Biochemist: The target is a pectinesterase inhibitor domain containing protein from Cannabaceae, possibly just one domain of it: MDAPNSHKILSFLALFLLFFLCSTSRPTKAAPQQVVENICKETISYARCIEALGSDPRTKLAENLKALAKISLDLAINNAKDSLAFIKNLLKKKNVRSRSNTGLALIQCSASYQGAIASFKSARTELHEDAMTANYDVKTVVDNADSCDNEMVSRNVRIPLISLRNDQLRLYSSIGYVITNKL

The starting design is a 90-residue minibinder: MAGGGSRRDRRDRVRRRRRKQRLVQQAARAFSRLMDAEDRLRRNGGDDDDLDDVRRAEKRFRRRAKKLEDDDDYDDDDEELISFMRDIVN

Predicted complex (target, then binder):
């Protein structure tokens, strides 16, 4: 009298139970810190994302991804504005000639940062009604950072503080992209 | 579900933003080319071909700057940048 193949039946039951457990293991409403950690894992830098979002006390109170997106875009706008001001101040320094390669690179970088600010503001404005447009807007900021870096490279200009600010621009672009992609 | 009018309005805002960003970049690039042309003119001692290059580059820069200044979304940061570049040209 042949019994059913019990190893196949148990294997199917184990696979079914694993599938069932995976299906029923839906996340509960995660604490704000866990949401930030999950977002930052998908960005270009986990550590810098945690530091950036954590710098704003509103992050601990963010109840959903849209609130977190608003915070990230506010930070992005302020950071890009501070960087534009930094570039403009470099242009005003007595030892930076406007017609030099350094001056010309800084002028291009100013134009790039105006574009980045406009893109982050546009994303912030559209966030509530059109997450897809906001997502595209934040993604294009990488092109602004690249434009500034590429001009410095083509002119053989090296300004480490601007390179760091371009990387920060890329960080905020990445954070905004990941969050808006999930809205 | 968002209506077609609302989506068209959002697309128009995106198009205007992208247009203005392009105009800013085009003005900055035209300025850079003008400065390079002027530098060549100085290095080469006022050669006629370099003079023609400067004239063409200046005309292009003035055209790009005007197009940006005429854009509906032209703002204070754009004006500051354009004014800075115009002061250097003059």
């Amino acid at each position: 009298m042949d019994a059913p193949n019990s190893h196949k039946i148990l294997s199917f039951l184990a696979l079914f139970l694993l599938f069932f457990l995976c299906s029923t293991s839906r996340p509960t409403k995660a604490a704000p810190q866990q949401v930030v950690e999950n977002i930052c894992k998908e960005t270009i830098s986990y550590a810098r994302c945690i530091e950036a979002l954590g710098s704003d006390p509103r992050t601990k109170l963010a109840e959903n991804l849209k609130a977190l997106a608003k915070i990230s875009l506010d930070l992005a706008i302020n950071n890009a504005k501070d960087s534009l001001a930094f570039i403009k101040n470099l242009l005003k320094k007595k030892n930076v000639r406007s017609r030099s390669n350094t001056g010309l690179a800084l002028i291009q970088c100013s134009a790039s940062y105006q574009g980045a600010i406009a893109s982050f503001k546009s994303a912030r404005t559209e966030l509530h009604e059109d997450a897809m447009t906001a997502n595209y807007d934040v993604k294009t900021v990488v092109d602004n950072a690249d434009s500034c870096d590429n001009e410095m490279v083509s002119r053989n200009v090296r300004i480490p503080l601007i390179s760091l600010r371009n990387d920060q621009l890329r960080l905020y672009s990445s954070i905004g992209y990941v969050i808006t992609n999930k809205l | 579900m968002a209506g077609g009018g609302s989506r068209r309005d959002r697309r128009d805002r995106v198009r205007r933003r992208r247009r203005k960003q392009r105009l800013v970049q085009q003005a900055a690039r035209a300025f850079s080319r003008l400065m390079d042309a002027e530098d060549r003119l100085r290095r080469n001692g006022g050669d006629d071909d370099d003079l023609d290059d400067v004239r063409r580059a200046e005309k292009r820069f003035r055209r790009r700057a005007k197009k940006l200044e005429d854009d509906d979304d032209y703002d204070d940061d754009d004006e500051e940048l354009i004014s800075f570049m115009r002061d250097i040209v003059n």

Where do they meet?

Structural biologist: On a mostly helical face of the target. Binder helix 1 presents arginines to the target's acidic E126 and E129, and acids to its R99 and R155. Helix 3 lies by target K88 and Q114. Hydrophobic residues from both helices gather around target L104 and I107. All structures and outcomes here are computed, with nothing measured in a lab.

Biochemist: Each step is compared with the reference, the best design so far. True or false: with D36E and D77K, the binder binds less well than the starting design.

Structural biologist: True, as predicted binding goes. Binder E36 keeps the salt bridge to target R155. On helix 3, D77 pairs with target K88 and touches Q114, whereas lysine loses both contacts and brings a positive charge near target K121. That reversal is the likelier cause, though the substitutions aren't separated. Neither is kept.

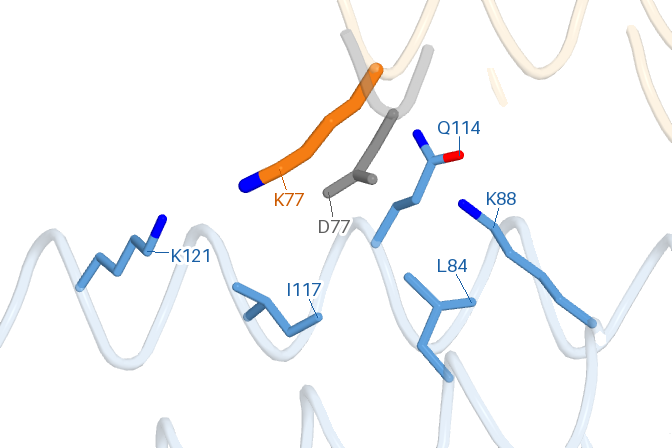
Binder D77K near target K88, Q114 and K121, with the old side chain gray, the new one orange and target residues blue. The close-ups each come from a single predicted structure, whose polar contacts are dashed; the text goes by what most predictions agree on, which may be fewer bonds.

Biochemist: Is D78F bad news for binding?

Structural biologist: Yes, the prediction is worse, so the reference stands. On helix 3, D78 hydrogen-bonds to target Q114, while phenylalanine only rests against it. Binder F84 also loses target L91. The ring may be too bulky here.

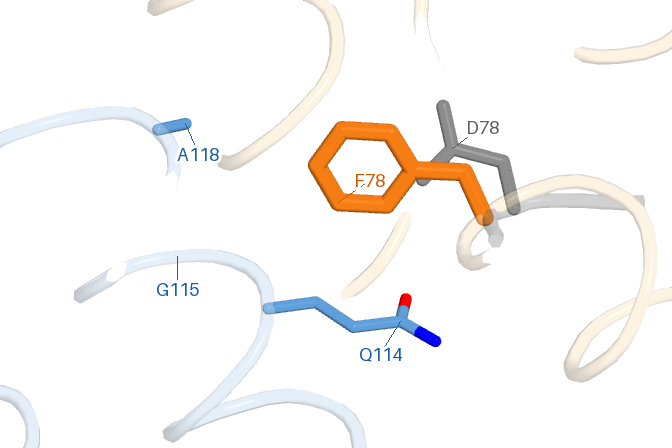
Binder D78F beside target Q114, G115 and A118.

Biochemist: Describe the predicted consequence of E80D.

Structural biologist: Improvement. Either acid on helix 3 lies against target K88 and forms a salt bridge with it. Elsewhere, binder V14 gains target T125, binder R18 pairs with target E126, and binder D77 reaches target L84, although binder Q21 loses its hydrogen bond to target S119. Aspartate is a carbon shorter and may seat the binder differently. E80D enters the reference.

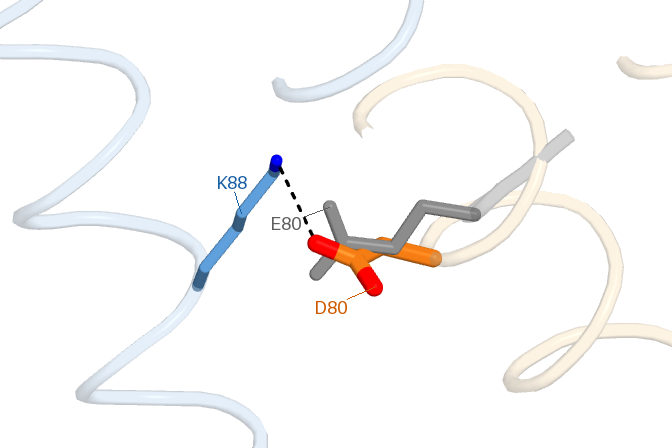
Binder E80D beside target K88.

Biochemist: True or false: adding D78E weakens binding.

Structural biologist: True, and the predicted loss is large. Glutamate keeps the charge but gives up the hydrogen bond to target Q114, hardly touching it. The bridge from binder R18 to target E126 also goes. A longer acid may be left without a partner to repay the cost of shedding water. It is dropped.

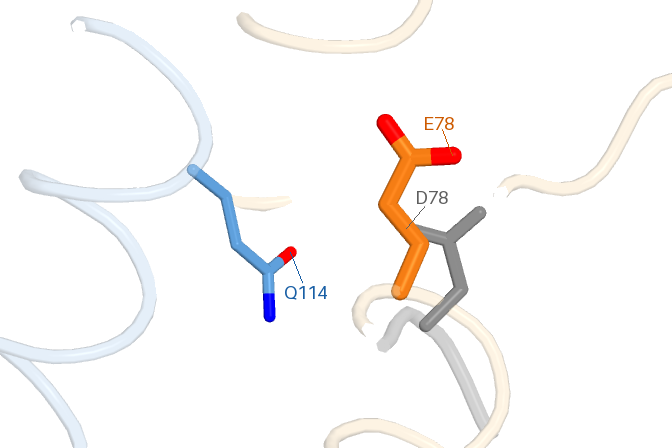
Binder D78E beside target Q114.

Biochemist: Is D78A bad news?

Structural biologist: No, it's predicted to be good news, and it joins the reference. Alanine also just grazes target Q114, so that hydrogen bond is dispensable. Meanwhile binder R17 gains contact with target S122, and binder E38 and D39 make new contacts with target R99. Since phenylalanine and glutamate both do worse than aspartate, I infer that this position prefers a small side chain.

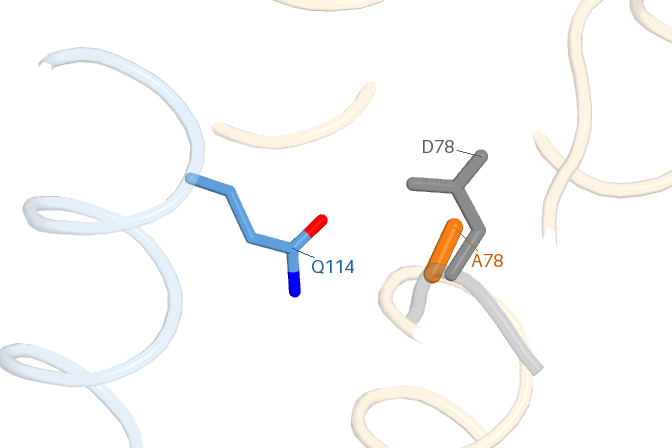
Binder D78A beside target Q114.

Biochemist: A verdict on the expected effect of R10Y?

Structural biologist: None. On helix 1, R10 touches target T125 and forms a salt bridge with E129. Tyrosine instead lies across target T125, E126 and E129, and its broader contact may roughly repay the lost charge pair. The reference keeps R10.

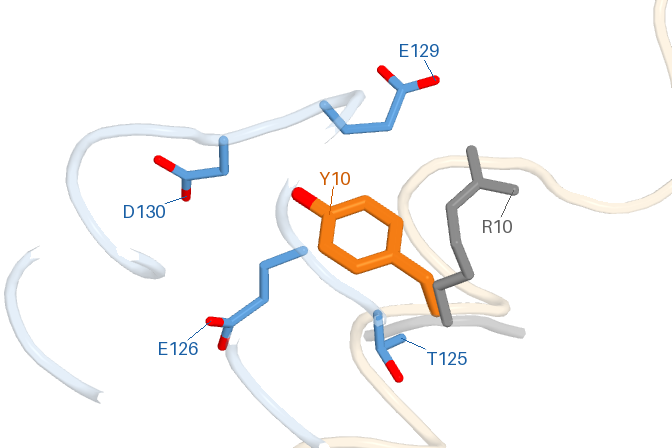
Binder R10Y among target T125, E126, E129 and D130.

Biochemist: True or false: with D77V and I88N, the binder falls short of the reference.

Structural biologist: True, by a wide margin in the prediction. Valine retains D77's contacts with target Q114 but loses target L84 and the K88 salt bridge. Near the end of helix 3, I88 leans on target R99; asparagine instead hydrogen-bonds to target S98 and makes a backbone hydrogen bond with R99. Losing the acid, the hydrophobic side chain or both could be responsible. Neither substitution stays.

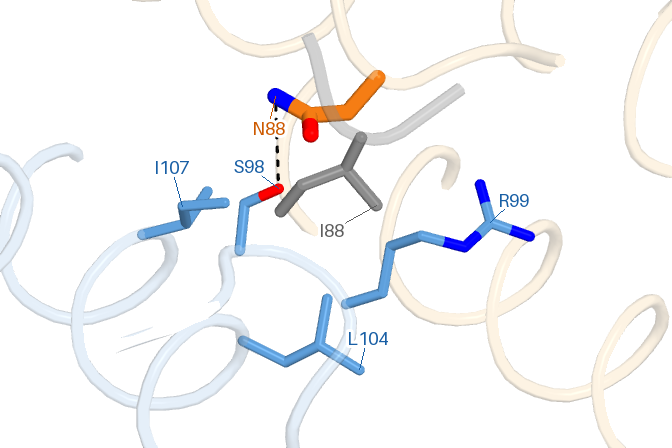
Binder I88N near target S98, R99, L104 and I107.

Biochemist: Is D80E, restoring the original residue, bad news?

Structural biologist: Yes, modelled binding weakens, so D80 stays. Glutamate keeps target K88 and even adds a salt bridge to K92. But binder R18 loses its bridge to target E126, and binder D39 its bridge to target R99. Aspartate thus wins with either D78 or A78, perhaps through how it positions the rest of the interface.

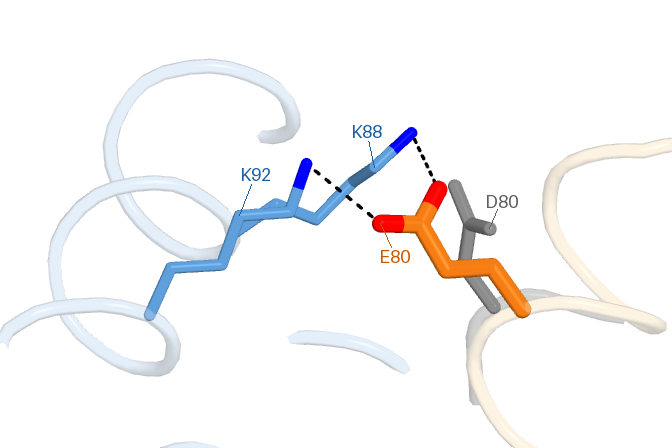
Binder D80E beside target K88 and K92.

Biochemist: Sum up the prediction for M85R.

Structural biologist: Decline, and a steep one. On helix 3, M85 sits against target I107. With arginine the binder can't be placed reliably, so there are no new contacts to interpret. A charge is probably poorly tolerated on this hydrophobic patch. M85 stays.

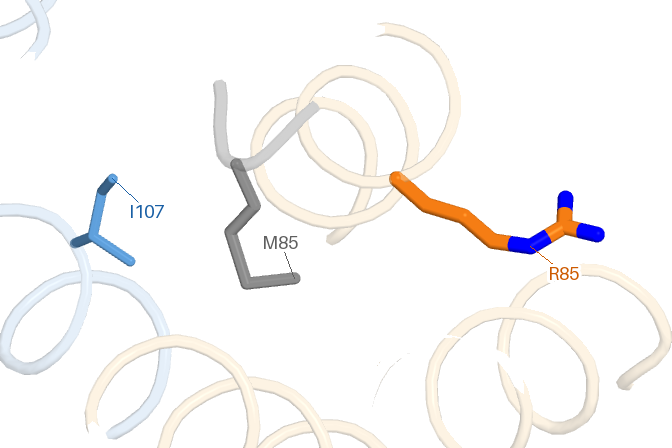
Binder M85R beside target I107, with the variant laid onto the earlier design's pose.

Biochemist: True or false: R7P with S32L makes binding worse.

Structural biologist: False; it's predicted to bind better, and both enter the reference. Early in helix 1, proline gives up R7's salt bridge to target E129 and scarcely meets it. Further along, leucine trades S32's hydrogen bond to target R155 for contact with target L104 and E151. Extending the hydrophobic patch is a plausible reason, but proline's share is unknown.

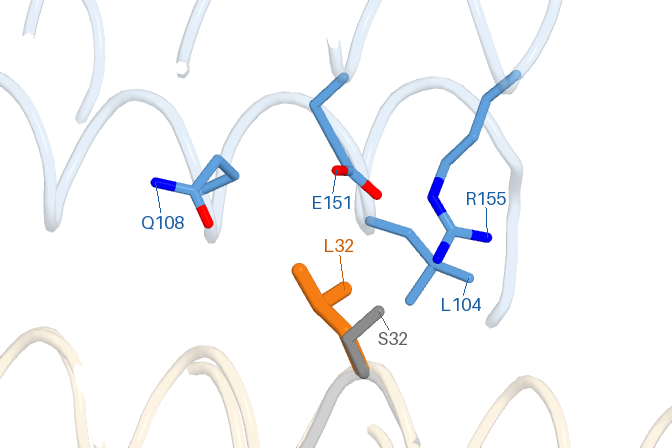
Binder S32L among target L104, Q108, E151 and R155.

Biochemist: Are R18N and D39N together bad news?

Structural biologist: Yes, computed binding falls, and both are discarded. In this reference, helix 1 uses R18 to pair with target D137 and D39 to pair with target R99. Binder N18 only brushes the surface, and N39 has no lasting contact. Binder R10 also loses its bridge to target E129. The lost charge pairs may explain it, though I can't say which matters most.

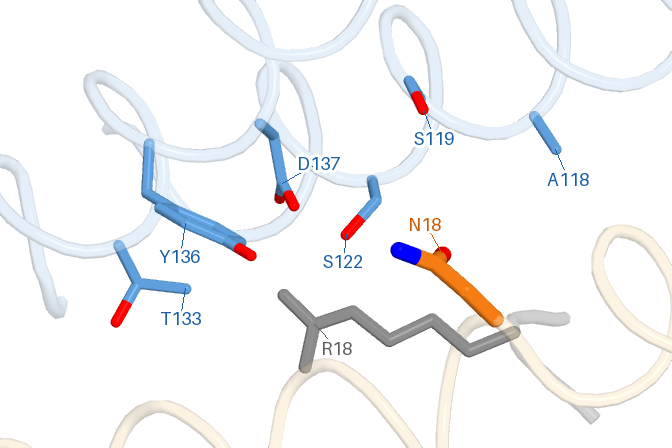
Binder R18N near target A118, S119, S122 and D137.

Biochemist: What is the modelled effect of I88F?

Structural biologist: Negligible. Phenylalanine keeps isoleucine's contacts with target R99 and L104, adds R97 and G103, and makes a backbone hydrogen bond with R99. However, target R99 loses its backbone hydrogen bond with binder M35 and its salt bridge with binder D39. Gains and losses may cancel. I88 remains.

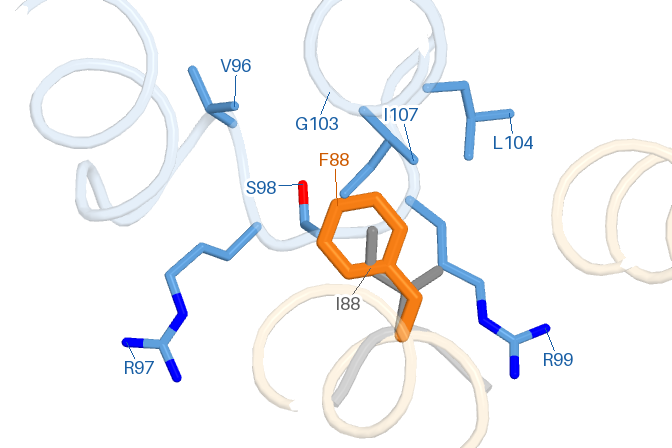
Binder I88F among target R97, R99, G103 and L104.

Biochemist: True or false: A65V costs the binder some affinity.

Structural biologist: False; it's expected to bind about as well. Position 65 is on helix 2, where neither residue steadily touches the target. Binder L81 loses contact with target A111 at no evident cost. The reference is unchanged.

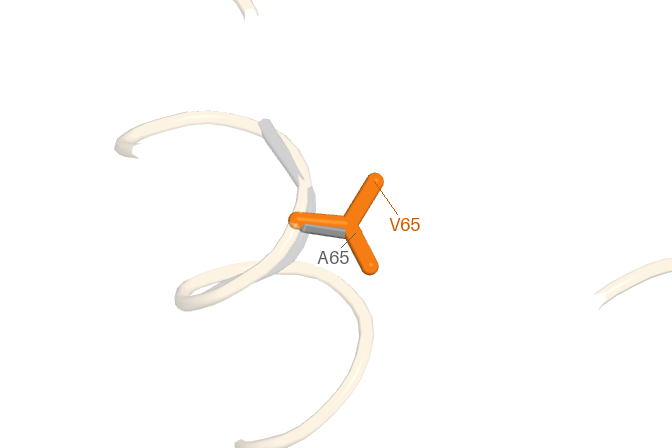
Binder A65V, with no target residue close enough to be drawn.

Biochemist: Is R17Q with L32G bad news?

Structural biologist: Yes, very bad news in the prediction. On helix 1, R17 lies along target A118, K121 and S122 and hydrogen-bonds to S122; glutamine retains only A118. Glycine loses L32's contacts with target L104 and E151, merely skims R155, and may loosen the helix. Either substitution could account for much of the drop, and neither is kept.

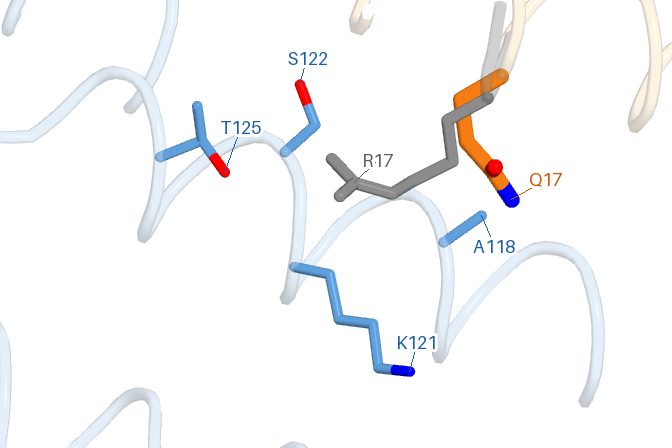
Binder R17Q near target A118, K121, S122 and T125.

Biochemist: And the predicted consequence of R18H?

Structural biologist: None. Histidine replaces the salt bridge to target D137 with a hydrogen bond, suggesting that a polar link is enough there. The earlier asparagine hardly reaches that residue, though its result is entangled with D39N. R18 stays.

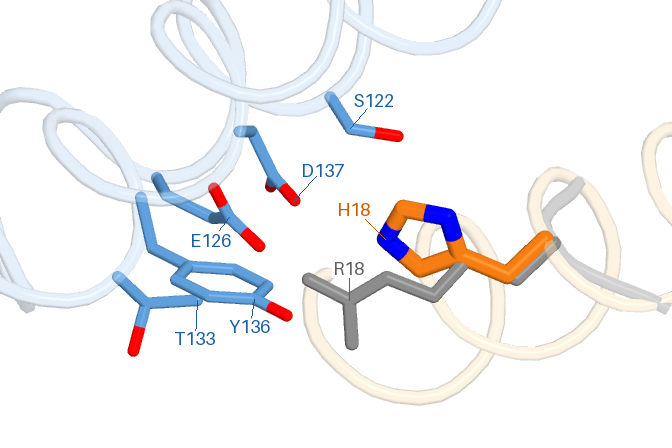
Binder R18H near target S122, Y136 and D137.

Biochemist: True or false: with R42E, the binder no longer matches the reference.

Structural biologist: False; predicted binding is about the same, so it isn't adopted. On helix 1, R42 sits near the like-charged target R99, and glutamate turns that into a salt bridge. Binder L32 loses target E151, which might offset the gain, but the contacts don't clearly explain why better charge matching brings nothing.

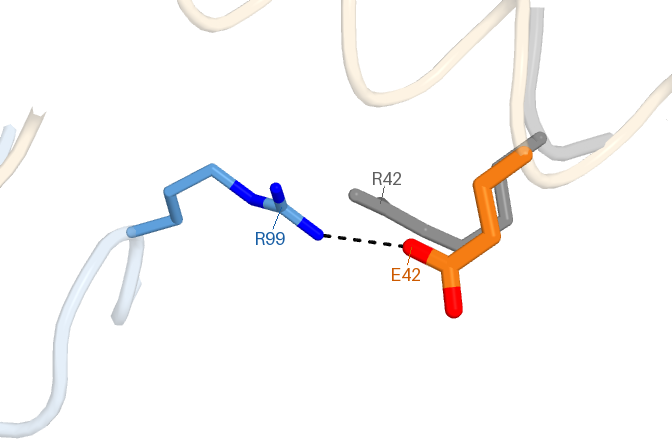
Binder R42E beside target R99.

Biochemist: Which design comes out best overall?

Structural biologist: The one carrying R7P, S32L, D78A and E80D. It is predicted to bind far better than the start, with a confidently modelled interface: MAGGGSPRDRRDRVRRRRRKQRLVQQAARAFLRLMDAEDRLRRNGGDDDDLDDVRRAEKRFRRRAKKLEDDDDYDDDAEDLISFMRDIVN

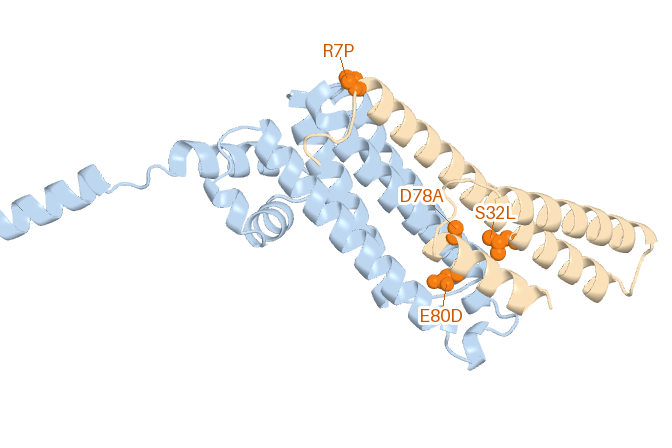
The whole final complex, with the target pale blue, the binder pale orange and the side chains of R7P, S32L, D78A and E80D as orange spheres.

Biochemist: What does this target want from a binder?

Structural biologist: The predictions favor hydrophobic cover for target L104 and I107, supplied by binder F31, L32, M35, L81, M85 and I88, with binder F84 against target L91. Around that patch they favor acids facing the target's bases: binder D77 and D80 at target K88, binder D36 at target R155, and binder E38 and D39 at target R99. At binder position 80, aspartate beats glutamate, and at 78, alanine is the best of those tried.

Along helix 1, the favored design lays R17 and V14 against target S122 and pairs R10 with target E129 and R18 with target D137. Tyrosine at binder position 10, histidine at 18 and phenylalanine at 88 each serve about as well as the original.

The predictions argue against arginine at binder position 85 and against long or bulky residues at 78. On the less certain evidence of paired substitutions, they also discourage removing the acid at 77, making 88 polar, trimming 17 and 32, or putting asparagine at both 18 and 39. An added salt bridge, as at 42 or 80, need not improve predicted binding, so judge it alongside what changes across the rest of the interface.